# A minibinder against an alphaproteobacterial carboxyl methyltransferase

A lone tryptophan, lying beside a proline and a valine, marked the binding site on this target, a SAM-dependent carboxyl methyltransferase from Alphaproteobacteria. An 81-residue minibinder was edited against it, with each design built on the best one so far, called the parent. All structures and outcomes here reflect a computational model's picture of the interface, not laboratory measurements.

Target sequence: MSDQQVQSGKSTEGMVDYNENSSAQLQLVRLLSPLVRDLVSSMDEPETEFKIVDYGCGPGVNSIEVVKPAIEACLEKFSNSPIVVCHSDQVGNDWNTLFELVEGPTGYTHISKNIRTTAAIGSFYNPVTSAASVSIGTCIFASHWLSQGIQLNSPGTIWFADLQGDARQIVDGIAQNDWTLFLLQRAQELRSGGYLVVGTLGSVPDPSEKNGIAASGRGIYRAIQAVAKAMIDDGLISHESLGSFLFSLWFMTEAEAKYALEQNDDLRDAFEICQINVKPAPIKADDIFKEHIDDPDTYAEKYVGYTQAFADSTLRTQLFSPNCDSAEMLDQLMAEFYSRLARFYEAETSKYACEVWHLVVVLRRK

Starting binder: MVRVVSNSDDNEAYIEKLSKVFEELFGEGIVLEVYVYKSPQNQVLLAYVSAFKDQKEIKNVVIFIEDIEKPIEELKEIIKS

Folding the sequences together gives this model.
């Protein structure tokens, strides 16, 4: 056997997230960092250890930047307390990238000898750690993915915000159950006086929209669907492939996020709501979409890279692979898709503009 | 006190009026976060306003910018809804 190194797929270094540090994800992290620092500064010293759980940690790029302020505030206030950081995700997470960042110069293990790093493998819809042990839990850009893949019979759209009727009610119910279960698990794990901070993609009321909401990414998901329909018209993919495809996600409104806390007796008894709101992502001068709007080719290239970073795997495995007899054909279809997507982005910059709203949930365990 | 984030110009008059109306509705000691946002898709201009007291959120509202210019009593009704 050759010494074939298995690589984790394509480079995800679309120029937006790796090199620019200007993505909407990073803007939320910069908003949450001082919040997390202030929360920790307001807390009482734990009896044993200050435990930080990073729920849905991913490769760590965003979540470490929220964990560090918690560590720093803890060291400032509780100089002798042991600190345990637990990074939680599924077994398939890129754990090597995470722990390289954690141990690296921009990580946190070098800050103090009092810091221990741990991992908890599994779904955060199940218990992640010991009851009443967590001082602060963070969940950054993780909770908007649904717990399960969803198969619907020709729903007419590829994402939740444009679903109608019974199809929409089914996905809505799954999303609300997921959120309720997520919160119930956190209620068991947080100690009295502990905090949960969730930062994720959200939606806002918008009466001009068919379902009354403007959801994050509406330009993106509608562009993806428009490109896929054009490819059907050209005979490149089947109508059945598109009709059976749905992104398994839900971007909650403020009202939806509050519902579980208002209607479930256990959650209402467990949590004080400090903050639940949805705001547009902060716009900065170095935002790649604003920076390049007057250079259509660069704008489209960066926007395709942004789209690839979160959608490529799902599109390959669930939308395009059923149309392919080989890996070579799949690569050709994906190249064609992204080429068309770039043209849609550059031709209709307002119609397919990237819009992001951040849902922030801050809860204190009673 | 008001903390403002904006992707649009000329929000000072909005901020002063919002601050006054929120103090009349919710009392002293209010911190406002105001995000002024213009949708690139339809050019609608909105204010996303969160009010905090003692670091706890007490109200969120999304207001059309042109509604902020309405008489104070009408704006109070919009904010209370």
């Amino acid at each position: 056997m050759s010494d074939q190194q298995v690589q984790s797929g394509k480079s995800t270094e679309g120029m937006v997230d790796y090199n620019e540090n200007s993505s909407a994800q990073l803007q939320l992290v910069r908003l949450l960092s001082p919040l997390v620092r202030d929360l920790v500064s307001s807390m009482d010293e734990p009896e044993t250890e200050f435990k930080i759980v990073d729920y849905g940690c991913g490769p760590g790029v965003n979540s470490i930047e929220v964990v560090k302020p918690a560590i720093e505030a803890c060291l400032e206030k509780f100089s002798n307390s042991p600190i345990v950081v637990c990074h939680s995700d599924q077994v398939g997470n890129d754990w090597n990238t995470l722990f390289e960042l954690v141990e690296g110069p921009t990580g946190y293990t070098h800050i103090s000898k009092n810091i221990r790093t741990t991992a908890a493998i599994g779904s955060f819809y199940n218990p992640v750690t010991s009851a009443a042990s967590v001082s602060i839990g963070t969940c950054i850009f993780a909770s908007h993915w649904l717990s399960q893949g969803i198969q619907l019979n020709s729903p007419g759209t590829i994402w939740f915000a444009d679903l109608q009727g019974d199809a929409r009610q089914i996905v809505d119910g799954i999303a609300q159950n997921d959120w309720t279960l997520f919160l119930l698990q956190r209620a068991q794990e947080l100690r009295s006086g502990g905090y949960l901070v969730v930062g994720t993609l959200g939606s806002v009321p918008d009466p001009s929209e068919k379902n009354g909401i403007a959801a994050s990414g509406r330009g993106i998901y509608r562009a993806i669907q428009a490109v896929a329909k054009a490819m059907i018209d050209d005979g490149l993919i089947s109508h059945e492939s598109l009709g059976s495809f749905l992104f398994s996600l839900w971007f909650m409104t403020e009202a939806e996020a509050k519902y579980a806390l208002e209607q479930n007796d256990d959650l209402r008894d467990a949590f004080e709501i400090c903050q639940i709101n949805v705001k547009p992502a902060p716009i900065k001068a170095d935002d790649i979409f604003k920076e390049h709007i007057d250079d259509p080719d660069t704008y489209a290239e960066k926007y395709v890279g942004y789209t690839q970073a979160f959608a490529d795997s799902t599109l390959r495995t669930q939308l395009f692979s059923p149309n392919c007899d080989s890996a070579e054909m799949l690569d050709q279809l994906m190249a064609e898709f992204y080429s068309r997507l770039a043209r849609f982005y550059e031709a209709e910059t307002s119609k397919y503009a990237c819009e992001v709203w951040h849902l922030v949930v801050v809860l204190r365990r009673k | 006190m008001v903390r403002v984030v904006s992707n649009s110009d000329d929000n000072e008059a909005y901020i002063e009026k919002l601050s006054k109306v929120f103090e009349e509705l919710f009392g002293e000691g209010i911190v406002l976060e105001v995000y002024v946002y213009k949708s690139p898709q339809n050019q609608v201009l909105l204010a996303y306003v969160s009010a905090f007291k003692d670091q706890k959120e007490i109200k969120n509202v999304v207001i059309f910018i042109e509604d902020i210019e309405k008489p104070i009593e009408e704006l109070k009704e919009i904010i209370k809804s």

## The site and the binder's sheet

The tryptophan was the target's W357, and its neighbours were P280 and V204. Binder residues Y35 and Y37 on strand 2 and Y48 on strand 3 covered this patch, while binder E33 formed a salt bridge with target K279. On one side, the binder's strand 4 met the target strand running from E272, along with the helix residue E254. On the other, the binder loop after strand 2 reached target R218 and E355.

## Strand 4 and the turn before it

Design 1 combined K56E and N60F on strand 4, and the predicted effect was strongly negative. In the parent, K56 formed a salt bridge with target E272, and N60 hydrogen-bonded to target E254 and the backbone of I276. The variant could not be placed reliably, so its contacts were unknown. A glutamate facing E272 would be repelled, and phenylalanine cannot replace an amide's hydrogen bonds, so either edit could have been responsible.

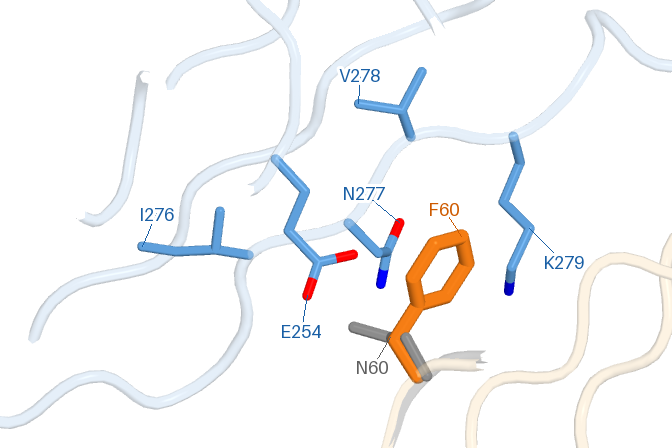
N60F, with the variant overlaid on the parent's pose, showing the old side chain in gray, the new one in orange and target residues including E254, I276 and N277 in blue. Each close-up shows one of several predicted models, with close polar atoms joined by dashes; some don't hold up in repeat predictions, and the text doesn't count them.

Design 2 made the single edit E57M on the same strand, and predicted affinity increased. The glutamate had hydrogen-bonded to target N277 and the backbone of I276, but it also sat near the like charge of E254. Methionine gave up those bonds, kept the backbone pairing with target C274, and lay along Q275, I276 and N277. Binder S50 switched its hydrogen bond from K279 to N277, and Y48 lost contact with K279. Relief of charge repulsion, with packing preserved, probably explained the gain. This design became the parent.

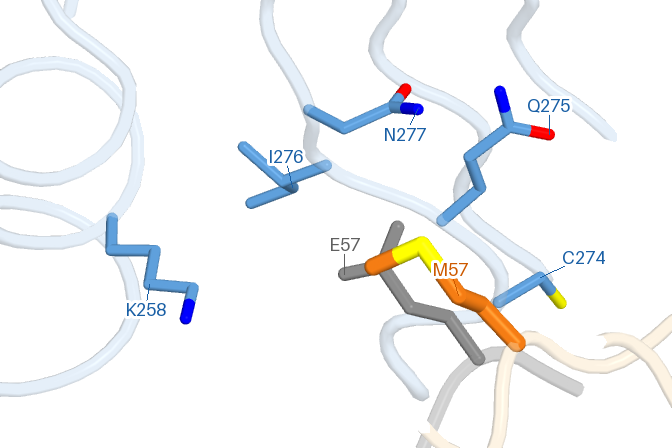
E57M beside target C274, Q275, I276 and N277.

Design 3 paired Q55N, in the turn before strand 4, with N60T, and was heavily disfavored by the calculation. Q55 had rested against the target's D38 and hydrogen-bonded to its backbone, whereas the shorter asparagine found no lasting partner. T60 kept the hydrogen bond to target E254, and binder Q41 and N42 even gained contacts. Lost reach at position 55 or a branched side chain at 60 may have mattered, but the contacts did not account for so large a drop. Neither edit was kept.

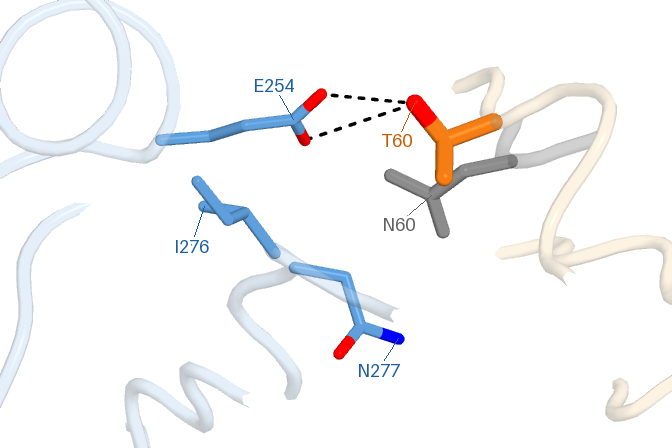
N60T with target E254, I276 and N277.

## The loop after strand 2 and the charged rim

Design 4 introduced N42Y in the loop, an edit predicted to be highly deleterious. N42 had no consistent target contact in this parent, and the tyrosine gained a hydrogen bond to target S208. However, the binder shifted: S39 lost its hydrogen bond to target E355, and Q41 lost its hold on R218 and the backbone of K351. Making room for the ring seemed to cost more than the new bond returned.

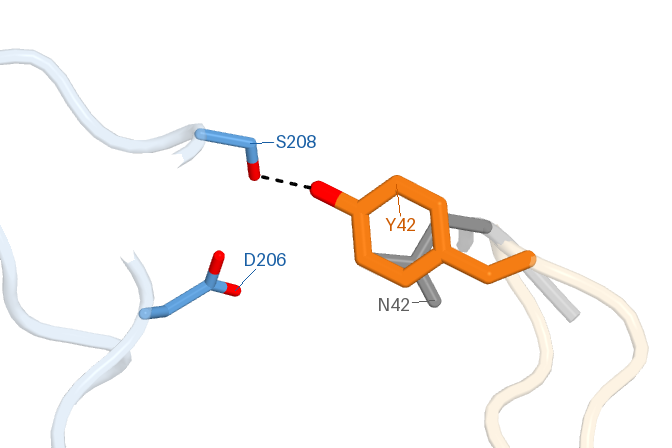
N42Y near target D206 and S208.

Design 5 carried Q41I in the loop and K56R on strand 4, and the pair was predicted to be beneficial. I41 gave up glutamine's hydrogen bonds to target K351 and E355 and nestled against R218 and E355, whose side chains offer nonpolar carbons beneath their charged tips. R56 kept the salt bridge to target E272 and added packing against E272 and C274, despite approaching the positive R364. Binder N42 gained hydrogen bonds to D206 and S208, and Y48 regained K279. Better packing at either edited position could have explained the result. Both edits were carried forward.

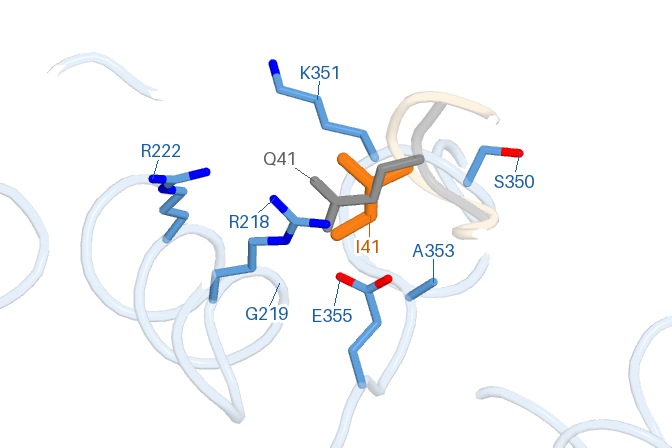
Q41I among target R218, K351, A353 and E355.

With I41S and N60D in design 6, predicted affinity decreased sharply. Serine hydrogen-bonded to target E355 but lacked isoleucine's packing there and against R218. D60 turned to target N277, and the hydrogen bond that N60 had made to E254 gave way to two negative charges close together. Binder Y37, S39 and N42 also lost contacts. Reduced loop packing and new repulsion were both plausible causes, and this design could not separate them.

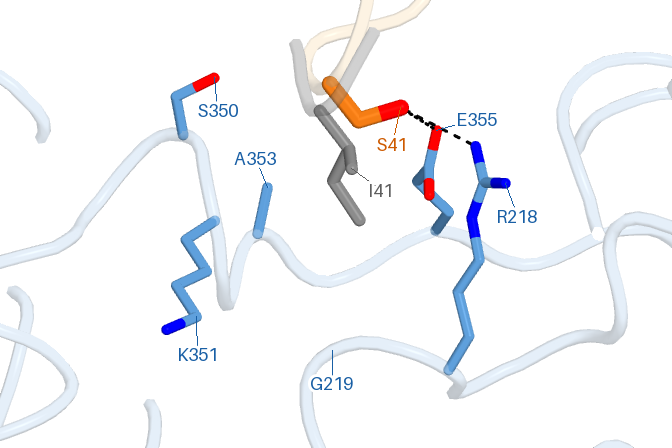
I41S with target R218, A353 and E355 around it.

Design 7 joined E33A on strand 2 with N42E in the loop, and the calculation strongly disfavored it. The parent's E33 paired with target K279, while N42 hydrogen-bonded to D206 and S208. No dependable binding geometry emerged for the variant. On chemical grounds, alanine could not keep the salt bridge, and E42 would bring a negative charge toward the acidic D206, but the share of each was unknown. Design 5 remained the parent.

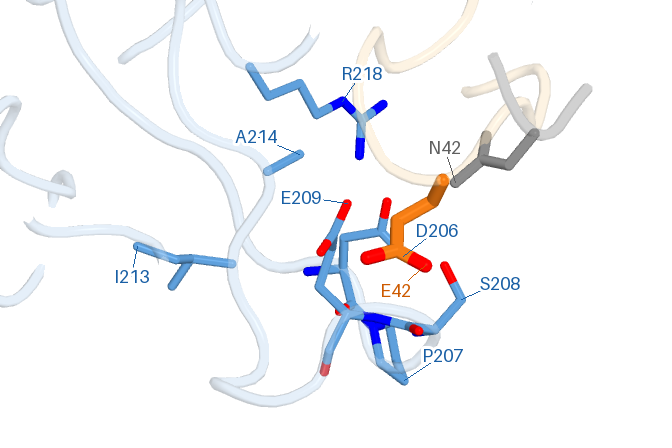
N42E, superimposed on the parent's pose, near target D206, S208, E209 and R218.

## The aromatic centre and its flanks

Design 8 tested Y37M alone, with a large negative predicted effect. From strand 2, the tyrosine had spanned target P280, E355 and W357 and hydrogen-bonded to E355. Methionine reached only P280, and binder F52 also came away from Q275. The position appeared to need more than hydrophobicity, since a flexible thioether offers neither a flat ring for the tryptophan nor a hydroxyl for the glutamate.

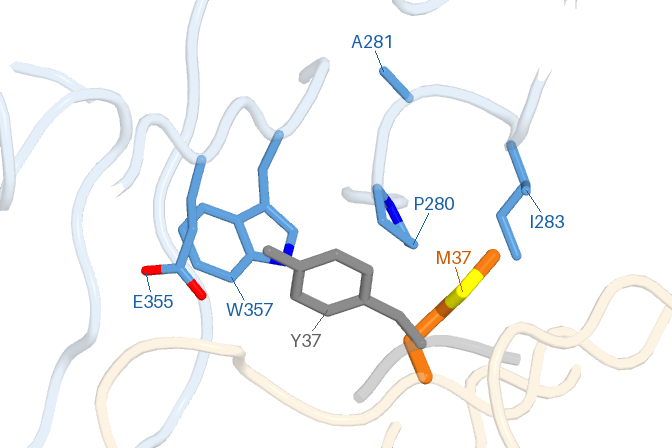
Y37M facing target P280, E355 and W357.

Design 9 placed I41E in the loop, and predicted affinity decreased. Where isoleucine had leaned against target R218 and E355, glutamate only grazed S350 and formed no salt bridge with the arginine. Binder S39 lost its hydrogen bonds to R218 and E355, and N42 lost its bond to D206, although Q55 regained the backbone of target D38. Repulsion from E355 may have pushed the new side chain away and loosened the loop.

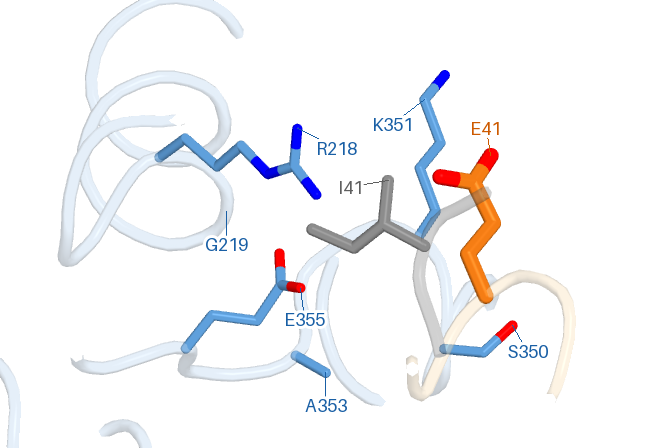
I41E alongside target R218, S350 and E355.

Design 10, with Y37N on strand 2 and M57W on strand 4, was predicted to be deleterious. Like methionine before it, N37 retained only the contact with target P280. W57 lay over target I273, C274 and Q275, losing the parent's backbone hydrogen bond to C274 and its packing along I276 and N277. Binder Y35, Y48 and F52 lost contacts too. The result agreed with a need for tyrosine at 37, though the bulky indole may also have disturbed the strand pairing.

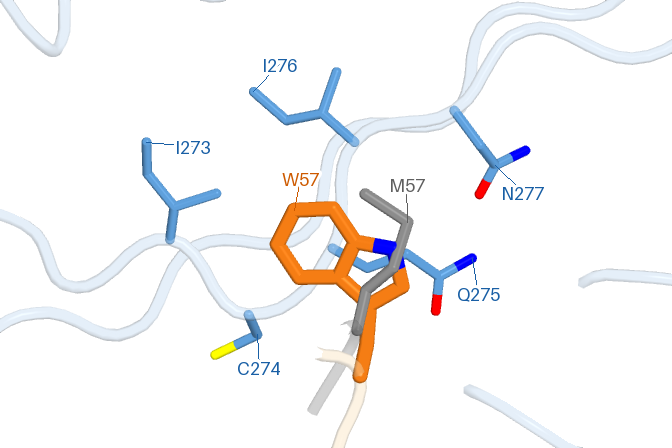
M57W against the target stretch from I273 to N277.

Design 11 combined Y48F on strand 3 with M57E, and the predicted effect was negative. F48 still covered target V204, K279 and P280 but lost both packing and hydrogen bonding with W357. The restored E57 behaved differently from the starting one, forming a salt bridge with target K279 and abandoning the backbone pairing with C274. Meanwhile, binder E33 and Y35 lost K279, and Y37 lost P280. Methionine had already outperformed glutamate at 57, so the decline could not be assigned to the missing hydroxyl alone.

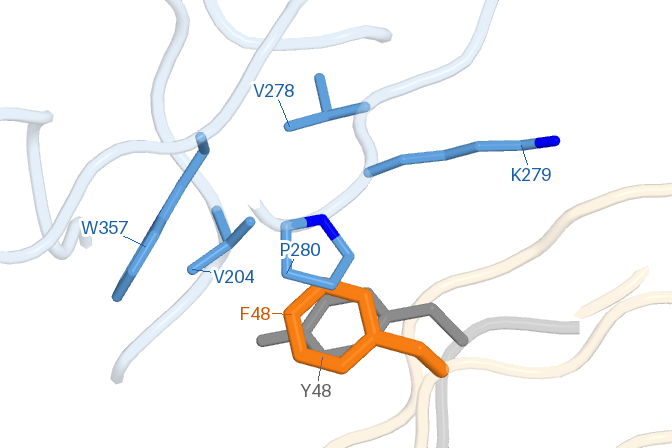
Y48F with target V204, K279, P280 and W357.

Design 12 made the single edit Y48A, and predicted affinity fell steeply. The tyrosine had bridged target V204, K279, P280 and W357, with a hydrogen bond to the tryptophan. Alanine merely brushed V278 and P280, and binder P40 lost contact with E355. Removing the ring probably left a gap in the middle of the interface. The parent was still design 5.

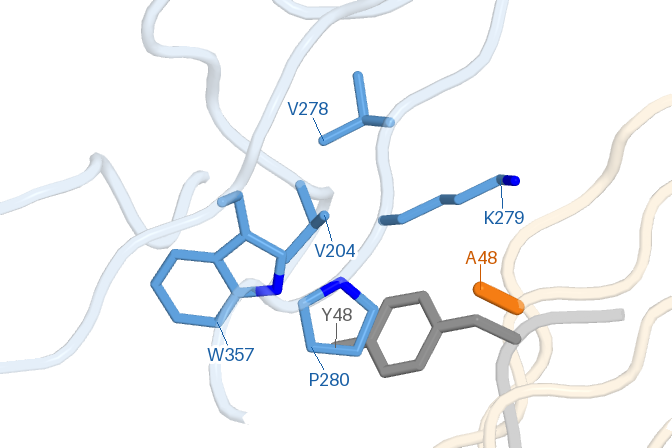
Y48A amid target V204, V278, P280 and W357.

## The outer positions of strand 4

Design 13 brought V62Y and F64Y to strand 4 and was favored by the calculation. Neither original residue had engaged the target consistently. The longer Y62 settled against target V204 and P205 and hydrogen-bonded to E254, a good match of ring and hydroxyl to a nonpolar patch beside an acid. Y64 made only glancing contact with target P207. The contacts suggested a larger role for Y62, but neither edit was tested alone. Both passed into the new parent.

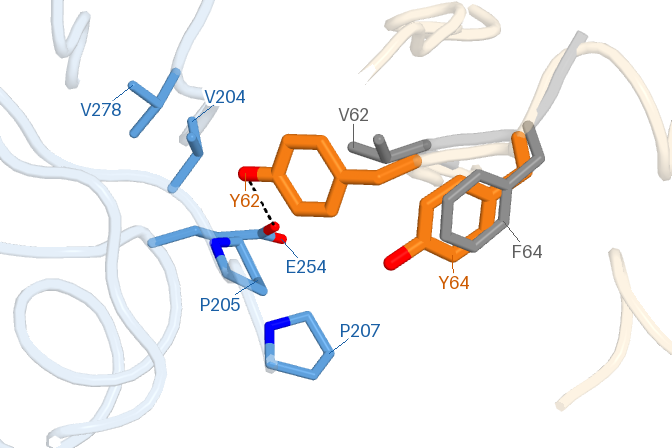
V62Y and F64Y near target V204, P205, P207 and E254.

Design 14 paired V44I on strand 3 with R56P, and was predicted to be deleterious. Binder position 44 skimmed target D206 and S208 with either side chain. R56 had packed against target E272 and C274, formed a salt bridge with E272 and hydrogen-bonded to Y195, whereas proline kept only faint contact with E272 and C274. Binder Y62 exchanged its packing against V204 for a hydrogen bond to the backbone of V278. Proline, which lacks both the charge and a backbone NH and fits poorly in strands, was the likelier cause, though it was not isolated.

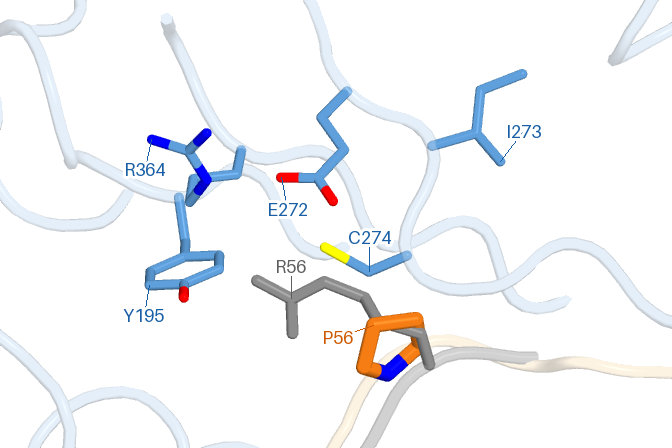
R56P beside target Y195, E272, C274 and R364.

## The whole interface

Design 13 was the best overall. It carried Q41I, K56R, E57M, V62Y and F64Y, was strongly favored over the starting binder by the calculation, and had a confidently predicted interface.

Final binder: MVRVVSNSDDNEAYIEKLSKVFEELFGEGIVLEVYVYKSPINQVLLAYVSAFKDQRMIKNVYIYIEDIEKPIEELKEIIKS

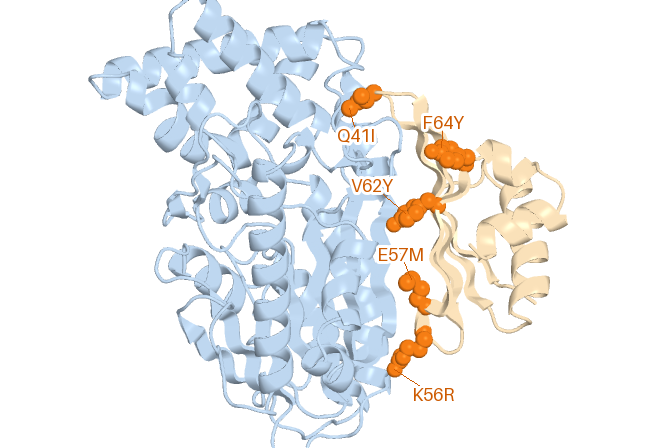
The final complex, with the target in pale blue, the binder in pale orange and side chains that differ from the start as orange spheres.

The predictions favored an aromatic centre over target V204, P280 and W357. Single edits supported tyrosines at binder positions 37 and 48, each supplying a ring and a hydrogen bond, while Y35 and the E33 salt bridge held target K279 alongside. In the loop, they favored a nonpolar isoleucine at 41 against target R218 and E355, and a small neutral amide at 42 beside D206 and S208.

Along strand 4, where most evidence came from paired edits, the preferred pattern was a long positive side chain at 56 for target E272, a flexible uncharged one at 57 that preserved backbone pairing with C274, asparagine at 60 for E254, and tyrosine at 62 reaching V204, P205 and E254. The calculation disfavored designs that put acidic residues at binder positions 41, 42, 56, 57 or 60, all near target carboxylates. It also disfavored those that removed the central rings, put bulky aromatics at 42, 57 or 60, or placed proline at 56.